Notebook on a nanobody against a YhbY family RNA-binding protein

The target is a YhbY family RNA-binding protein from Candidatus Woesearchaeota archaeon, in a sequence that may be one domain of it: MDIHLLKIKAKALSPLVRIGKAGLNEYVIEEIKKQLLLHKLVKIKLLKSSIHGEKREFVDELLTQTNSQLILLQGNMVTIYKENGKK
The starting nanobody, with both chains numbered sequentially as shown: QVQLVESGGGLVQAGGSLKVSCAASGRTSSIYAMAWFRQAPGKEREFVSGITWDGFTRYADSVKGRFTISRDNTKNTVSLQMDSLKPEDTAVYYCAAASNYYGGLRNPENYDYWGQGTQVTVSS

Predicted structure:
Amino acid sequence: MDIHLLKIKAKALSPLVRIGKAGLNEYVIEEIKKQLLLHKLVKIKLLKSSIHGEKREFVDELLTQTNSQLILLQGNMVTIYKENGKK
Amino acid sequence: QVQLVESGGGLVQAGGSLKVSCAASGRTSSIYAMAWFRQAPGKEREFVSGITWDGFTRYADSVKGRFTISRDNTKNTVSLQMDSLKPEDTAVYYCAAASNYYGGLRNPENYDYWGQGTQVTVSS
């Protein structure tokens, strides 16, 4: 899918997942993976309590553990995309 | 397509410094991230450092504080300054580029294009 179109869609999304003080734990990762399977394009709100270092390192680790693509990072809203295996 | 050419490898004594560079050519406007990986004989390829299109950088724990990645967008070149080199840094260093920021900087499957590598040898 065209990344430009995905960015447009991302701006209109409401967050489906919120990450709080427990951070990027096993349960949060599995919930994000579930939402990616259901919707492909998922907006995540990073609450201030979730960030204990640099936000970009947190986001990079999120992409690593969910094996997903970064579409848009605006403030504390992160939109990620994962295309299902078949097209 | 994108082609990557590494340069700057060589032999250096432990404690010394070396700079490796990677020049990208072709359809470079589609590159979102570039990284260095390295592979020593008998070992798996490992992430060394990466940089995104907006300047975010990441380093493997084993090189933090000793290595610095930088990018020159006007020349489509990424460089890795390696200071305080150790014999365990001896490896072939590969430049990689990604057209999508997928799976994070450390994931080798993120990268669509790979250079042929440049040898770095650190003697004790």
Every structure and every outcome below is a structure prediction model's opinion of the interface, not a laboratory measurement.

The first variant carries two replacements in CDR3, p.Tyr102Glu and p.Asn107Ile. In the starting design, the reference for now, Tyr102 lies against target Ser68 and Gln69, while Asn107 has no lasting contact with the target. The pair is predicted to strengthen binding, and both replacements are carried forward. Glu102 still rests on Ser68 and Gln69 and adds a salt bridge with target Lys86. Ile107 now sits against target Thr64. A likely reason is that an acid suits a spot within reach of a lysine, and that an apolar side chain finds some surface to cover at 107, though the two effects cannot be separated here.

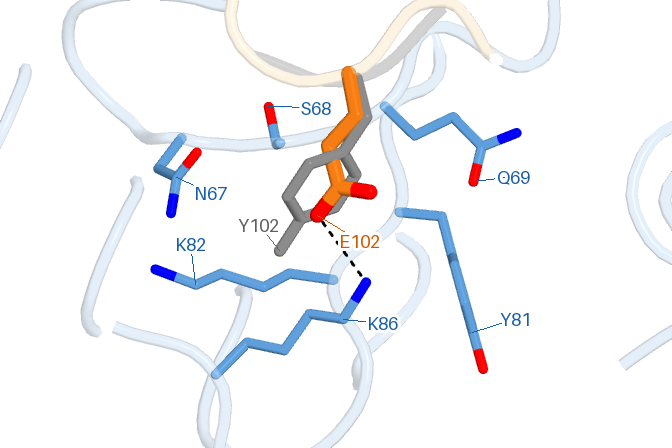
Close-up of p.Tyr102Glu, with the old side chain in gray, the new one in orange and target residues including Ser68, Gln69 and Lys86 in blue. In every panel, a dashed line is a polar contact in that particular model; a bond that most other predictions lack is treated as absent in the text.

The next variant puts four replacements on the new reference: p.Thr52Pro in CDR2, and p.Tyr101Asp, p.Glu102Lys and p.Leu105Phe in CDR3. Thr52 only grazes target Arg56. Tyr101 hydrogen-bonds to target Asp60, rests on Leu63 and Leu70, and shares a backbone-to-backbone hydrogen bond with Leu70. Glu102 has the contacts just described, and Leu105 covers Asp60 while its backbone hydrogen-bonds to that residue. The set is predicted to weaken binding by a wide margin, so the reference stays. The model finds no placement it trusts, so no new contacts can be read. Charge probably contributes: Asp101 would bring a negative group towards Asp60, and Lys102 a positive one towards Lys86.

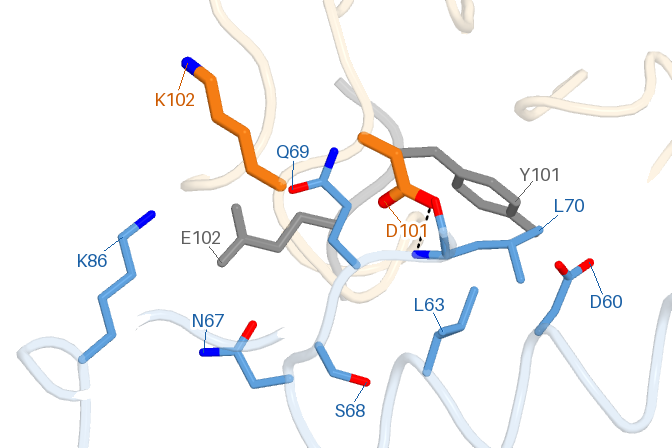
Close-up of p.Tyr101Asp and p.Glu102Lys, with target residues including Asp60, Gln69, Leu70 and Lys86.

Four CDR3 replacements come next: p.Ala98Gly, p.Ser99Gln, p.Gly103Arg and p.Glu109Asp. Ala98, Ser99 and Glu109 have no steady contact with the target. Gly103 uses its backbone to hydrogen-bond to Thr64 and to the backbone of Ser68. This variant is predicted to strengthen binding, and all four replacements join the reference. Arg103 now lies along target Gln69, in place of the glycine's backbone hydrogen bonds. Tyr101 shifts too: it gives up Asp60, Leu63 and its backbone bond with Leu70, and instead hydrogen-bonds to the backbone of Met1 and rests on Ile3 and Gln69. Contacts are both won and lost, so they do not fully explain the gain, and residues 98, 99 and 109 still touch nothing steadily.

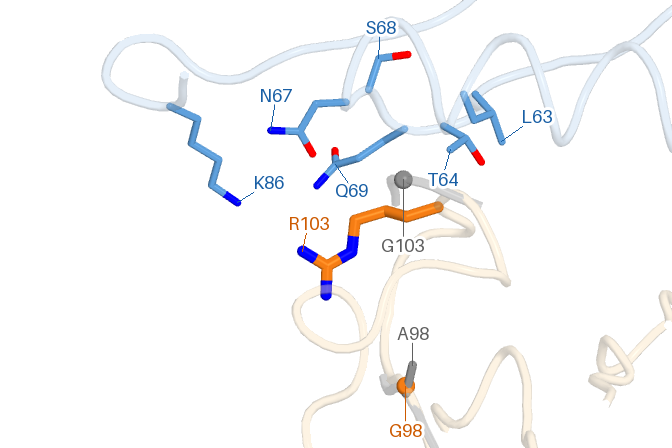
Close-up of p.Gly103Arg and p.Ala98Gly, with target residues including Thr64, Ser68 and Gln69.

From this reference, a variant combines p.Thr52Val and p.Asp54Lys in CDR2 with p.Gly104Ser and p.Leu105Asn in CDR3. Asp54 forms a salt bridge with target Arg56, which Thr52 also just reaches. Gly104 comes only marginally near Asp60, Leu63 and Thr64, and Leu105 covers Asp60 as before. Binding is predicted to weaken greatly, and the reference is kept. No reliable pose emerges. The plainest suspect is Lys54, which would set a positive charge facing Arg56 where an acid had been.

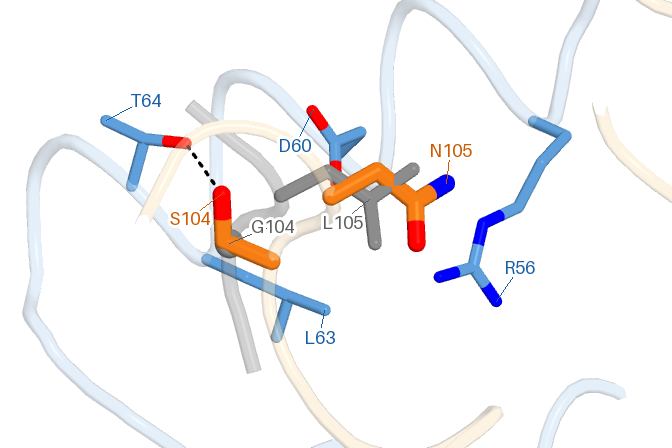
Close-up of p.Gly104Ser and p.Leu105Asn, with target residues Arg56, Asp60, Leu63 and Thr64.

Next are four neighbors in CDR3: p.Glu102Trp, p.Arg103His, p.Gly104Tyr and p.Leu105Arg. In the current reference Glu102 pairs with target Arg56 rather than Lys86, rests on Leu70 and shares a backbone-to-backbone hydrogen bond with it, although its charge also lies close to the like charge of Asp60. Arg103 lies on Gln69, and Gly104 and Leu105 are as described. With all four changed, the model predicts much weaker binding, and the reference stands. The new contacts cannot be trusted. Trp102 has no charge to offer Arg56, which may be part of the loss, but four changes in a row leave the blame shared.

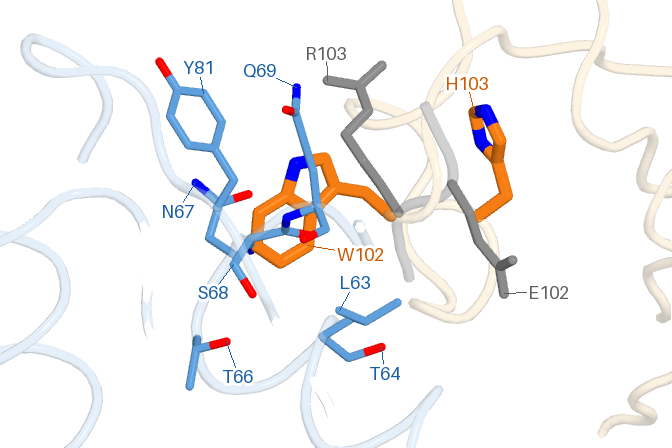
Close-up of p.Glu102Trp and p.Arg103His, laid onto the earlier design's pose, with target residues including Leu63, Ser68 and Gln69.

Two CDR2 replacements follow, p.Thr52Tyr and p.Arg58Tyr. Thr52 has its slight contact with Arg56, while Arg58 forms salt bridges with three target acids, Glu57, Asp60 and Glu61. This variant is predicted to weaken binding severely, and the reference does not change. Here the contacts can be read. Tyr52 gains ground, resting on Arg56 and Asp60 and hydrogen-bonding to Asp60. Tyr58 keeps only a surface contact with Glu57, and Phe56 loses its contact with Asp60. An uncharged tyrosine cannot replace the salt bridges of arginine, and the extra contacts at 52 apparently do not make up for that.

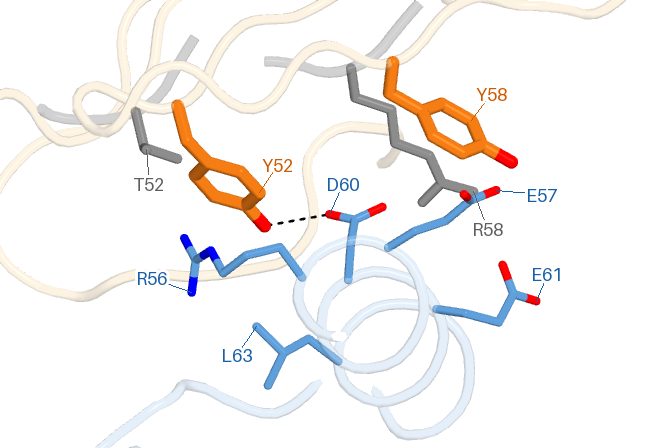
Close-up of p.Arg58Tyr and p.Thr52Tyr, with target residues including Arg56, Glu57, Asp60 and Glu61.

The CDR2 loop is changed again with p.Thr52Gly and p.Phe56Tyr. Phe56 lies across target Arg56, Glu57 and Asp60, and Thr52 is at the edge of Arg56. Again the prediction is a large weakening of binding, and the reference remains. Tyr56 nevertheless rests on the same three residues as the phenylalanine, and Tyr101 even adds a contact with Ile71. Gly52 touches nothing steadily, but what it gives up is small. The contacts do not account for a fall of this size.

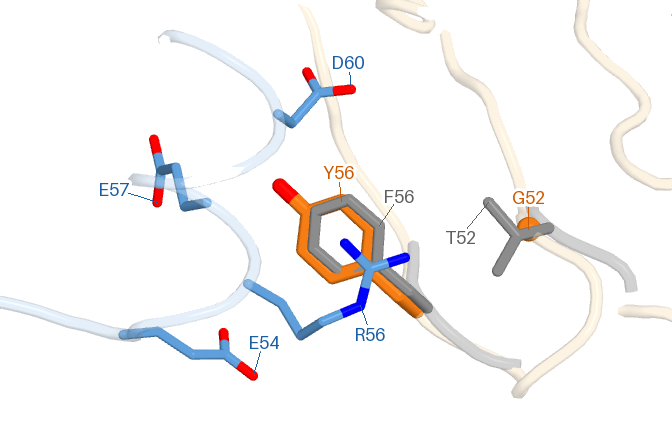
Close-up of p.Phe56Tyr and p.Thr52Gly, with target residues Glu54, Arg56, Glu57 and Asp60.

The following variant holds p.Arg58Tyr, p.Tyr101Phe, p.Gly104Arg and p.Arg106Lys. Arg58 has its three acidic partners, Tyr101 its hydrogen bond to the backbone of Met1 and its place on Ile3 and Gln69, Gly104 its marginal contacts, and Arg106 a salt bridge with target Glu61. Much weaker binding is predicted, and the reference is retained. The model gives no dependable pose. Tyr58 gives up a positive charge among acids and Phe101 lacks the hydroxyl needed for tyrosine's hydrogen bond, so either could contribute; Lys106 at least keeps its charge.

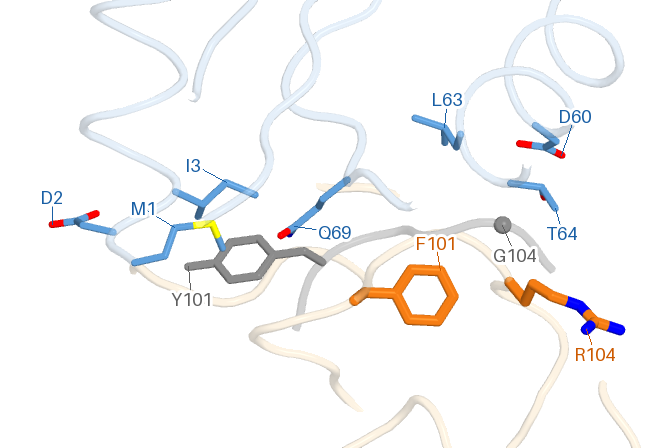
Close-up of p.Tyr101Phe and p.Gly104Arg, with target residues including Met1, Ile3, Asp60 and Gln69.

Another set joins p.Phe56Tyr with p.Leu105Ile, p.Arg106Asp and p.Asn110Gly. Phe56 covers Arg56, Glu57 and Asp60; Leu105 sits at Asp60; Arg106 pairs with Glu61; Asn110 has a faint contact with target Asn67. The result is predicted to weaken binding by a large amount, so nothing is carried forward. The pose is too uncertain to read. Asp106 is the clearest concern, since it would turn an attraction to Glu61 into a repulsion.

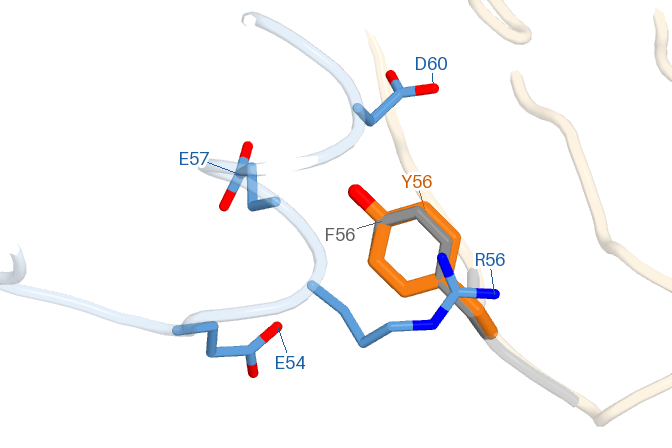
Close-up of p.Phe56Tyr, laid onto the earlier design's pose, with target residues Glu54, Arg56, Glu57 and Asp60.

Three CDR2 replacements, p.Thr52Asp, p.Phe56Met and p.Arg58Thr, are then combined with p.Gly104Leu. They alter the slight contact at Arg56, the aromatic cover over Arg56, Glu57 and Asp60, the salt bridges to Glu57, Asp60 and Glu61, and the glycine near Asp60, Leu63 and Thr64. Binding is predicted to weaken dramatically, and the reference holds. No firm contacts replace the old ones. Thr58 is neutral and cannot answer the three acids, which probably matters, though the other changes may matter as well.

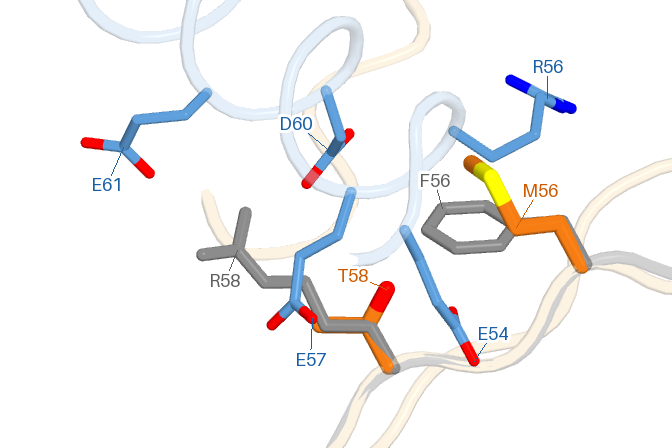
Close-up of p.Phe56Met and p.Arg58Thr, laid onto the earlier design's pose, with target residues including Arg56, Glu57, Asp60 and Glu61.

The next variant has p.Phe56Tyr, p.Arg58Val, p.Gly104Asn and p.Arg106Leu. Besides the contacts of Phe56 and Gly104, it changes both arginines that face target acids: Arg58 at Glu57, Asp60 and Glu61, and Arg106 at Glu61. The model predicts far weaker binding, and the reference is unchanged. It offers no convincing pose. Val58 and Leu106 remove two positive charges from an acidic patch, a likely reason for much of the loss.

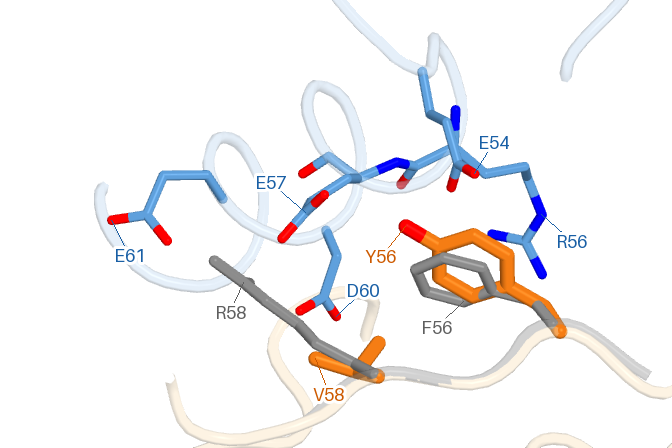
Close-up of p.Phe56Tyr and p.Arg58Val, laid onto the earlier design's pose, with target residues including Glu57, Asp60 and Glu61.

Two replacements, p.Asp54Leu and p.Tyr101Arg, make up the next variant. Asp54 pairs with target Arg56, and Tyr101 hydrogen-bonds to the backbone of Met1 while resting on Ile3 and Gln69. Together they are predicted to weaken binding heavily, so the reference stays in place. The new contacts remain unresolved. Leu54 cannot form a salt bridge with Arg56, and Arg101 would put a charge beside apolar Ile3; the two cannot be told apart.

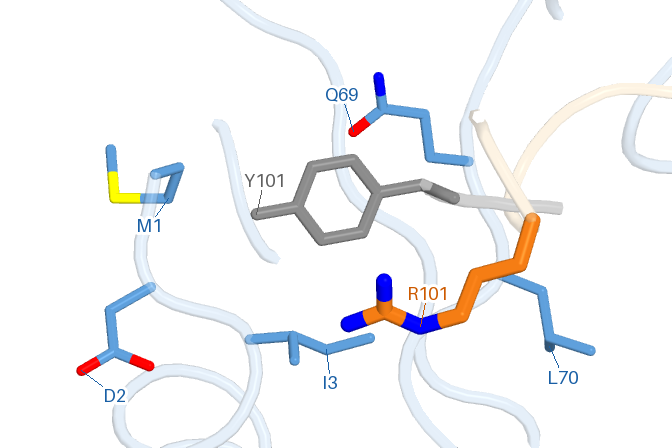
Close-up of p.Tyr101Arg, laid onto the earlier design's pose, with target residues including Met1, Ile3 and Gln69.

Now p.Asp54Thr and p.Phe56Gly in CDR2 are joined by p.Tyr101Trp and p.Gly104Pro in CDR3. The old residues supply the salt bridge to Arg56, the aromatic cover beside it, the tyrosine's contacts with Met1, Ile3 and Gln69, and the glycine's marginal ones. Predicted binding drops sharply, and the reference is not replaced. No pose is given with confidence. Thr54 lacks the charge for Arg56 and Gly56 has no side chain to cover the surface, so losses in CDR2 are a reasonable inference.

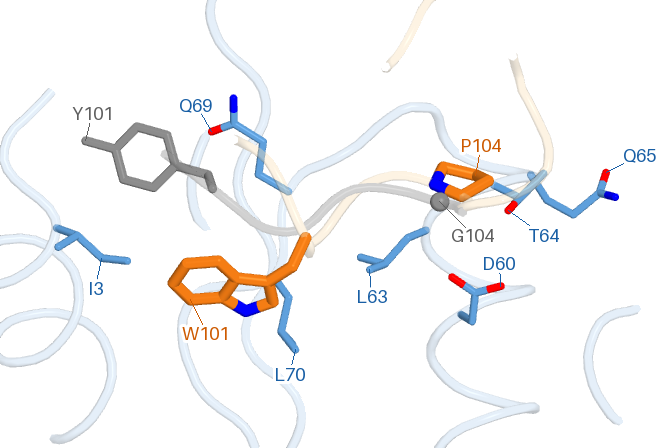
Close-up of p.Tyr101Trp and p.Gly104Pro, laid onto the earlier design's pose, with target residues including Ile3, Asp60, Leu63 and Gln69.

A further variant makes p.Asp54Ser, p.Phe56Leu, p.Tyr101Phe and p.Arg106Val. It changes the partner of Arg56, the ring over Arg56, Glu57 and Asp60, the tyrosine at Met1, Ile3 and Gln69, and the partner of Glu61. A large loss of binding is predicted, and the reference persists. The interface cannot be read with any assurance. Ser54 and Val106 each remove a charge that has an opposite partner on the target, which may explain part of the result.

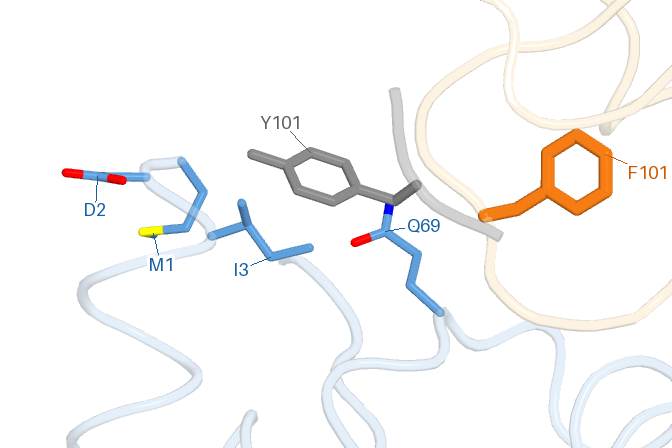
Close-up of p.Tyr101Phe, laid onto the earlier design's pose, with target residues Met1, Asp2, Ile3 and Gln69.

Two serines are introduced next, p.Arg58Ser and p.Ile107Ser. Arg58 pairs with Glu57, Asp60 and Glu61, and Ile107 sits against Thr64. This variant is predicted to weaken binding by a wide margin, and the reference is kept. Its contacts are readable: Ser58 retains a trace of contact with Asp60, Ser107 has no steady contact, and the unchanged Arg106 loses its salt bridge with Glu61. Small, neutral serine replaces neither the charge at 58 nor the apolar cover at 107.

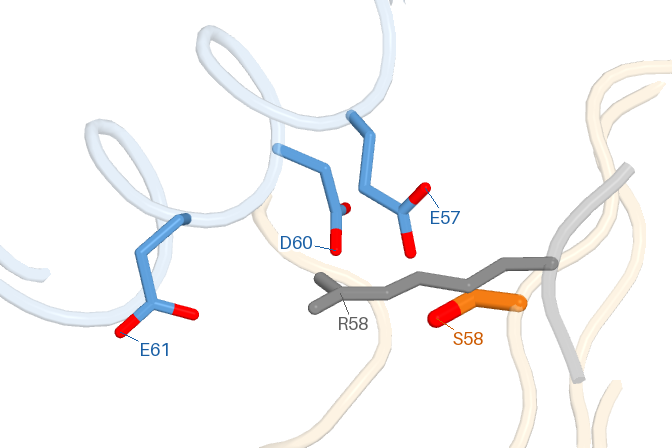
Close-up of p.Arg58Ser, with target residues Glu57, Asp60 and Glu61.

The next variant contains p.Thr52Ser, p.Glu102Arg, p.Leu105Phe and p.Ile107Leu. Thr52 grazes Arg56, Glu102 pairs with Arg56 and rests on Leu70, Leu105 sits at Asp60, and Ile107 lies on Thr64. Binding is predicted to be much weaker, and the reference goes on as before. Ser52 and Phe105 keep the old contacts, and Leu107 adds Asn67 to Thr64. Arg102 gains contacts with Ile3 and Gln69 and hydrogen bonds to the backbone of Leu70 and Ile71, but it loses the salt bridge with Arg56 and comes near the like charge of Lys7. Tyr101 loses its contacts with Met1, Ile3 and Gln69. The reversed charge at 102 is the likeliest cause, since the other three positions hold their contacts.

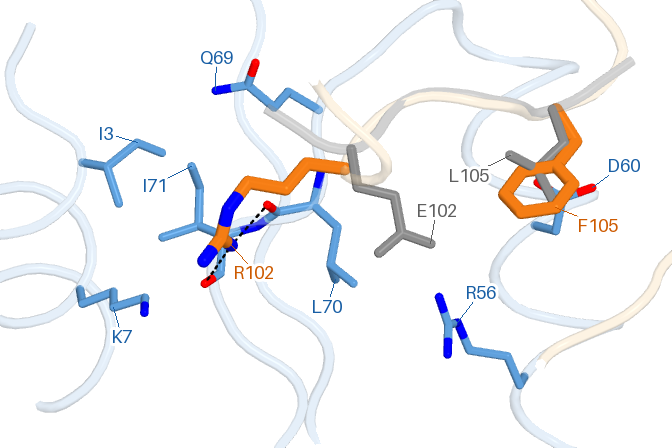
Close-up of p.Glu102Arg and p.Leu105Phe, with target residues including Ile3, Lys7, Arg56, Asp60 and Leu70.

Four CDR3 replacements follow: p.Arg103Lys, p.Gly104Met, p.Leu105Ile and p.Ile107Val. Arg103 lies on Gln69, Gly104 is marginal, Leu105 meets Asp60 and Ile107 rests on Thr64. The set is predicted to weaken binding strongly, and the reference survives. No pose is secure enough to interpret. Three of the swaps are chemically mild, and the contacts offer no clear reason for so large a drop.

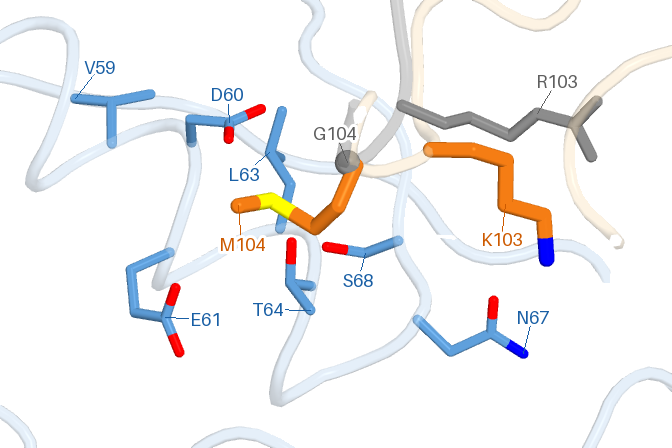
Close-up of p.Arg103Lys and p.Gly104Met, laid onto the earlier design's pose, with target residues including Asp60, Leu63, Thr64 and Ser68.

One more variant pairs p.Glu102Phe with p.Leu105Asp. Glu102 holds Arg56 and Leu70, and Leu105 covers Asp60 and hydrogen-bonds to it through its backbone. Much weaker binding is predicted, and the reference is again retained. The model settles on no believable pose. Phe102 has no charge for Arg56, and Asp105 would place an acid next to Asp60; both probably hurt, but their shares are unknown.

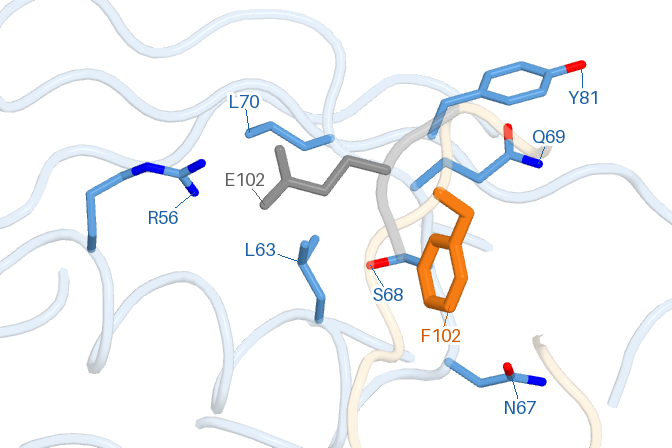
Close-up of p.Glu102Phe, laid onto the earlier design's pose, with target residues including Arg56, Gln69 and Leu70.

The overall best is therefore the reference set by the third variant, with p.Ala98Gly, p.Ser99Gln, p.Tyr102Glu, p.Gly103Arg, p.Asn107Ile and p.Glu109Asp. It is predicted to bind far better than the start, and its modelled interface carries moderate confidence. Its sequence: QVQLVESGGGLVQAGGSLKVSCAASGRTSSIYAMAWFRQAPGKEREFVSGITWDGFTRYADSVKGRFTISRDNTKNTVSLQMDSLKPEDTAVYYCAAGQNYERGLRIPDNYDYWGQGTQVTVSS

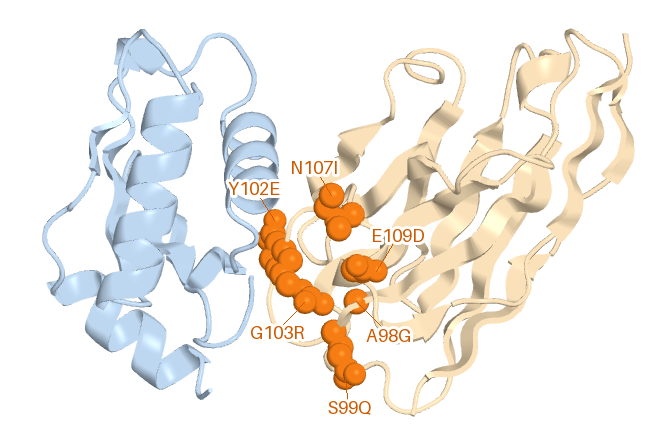
The whole final complex, with the target in pale blue, the binder in pale orange and the side chains that differ from the start as orange spheres.

What this target seems to want is a binder that matches its charges. The predictions favor arginine at binder positions 58 and 106, facing target Glu57, Asp60 and Glu61. Every neutral or acidic side chain tried there appears in a much weaker variant, and so does the one lysine, at 106. They favor acids at 54 and 102, where target Arg56 can pair with them; neutral or basic replacements of these acids all accompany large predicted losses.

Between the charges, the predictions favor Phe56 lying over Arg56, Glu57 and Asp60, and Tyr101 reaching Met1, Ile3 and Gln69. Even close relatives, tyrosine at 56 and phenylalanine at 101, appear only in much weaker variants, but always with other replacements. Arg103 on Gln69, Leu105 at Asp60 and apolar Ile107 on Thr64 complete the surface. Alternatives at these three positions, and at the lightly touching Thr52 and Gly104, also coincide with large losses, though none is tested alone.

The safest course by these predictions is to keep the charge pattern, avoid bringing a like charge up to Arg56, Asp60 or Glu61, and leave the aromatic pair intact. Changes at 98, 99 and 109, which have no steady contact, come only with Arg103, so their own value remains open.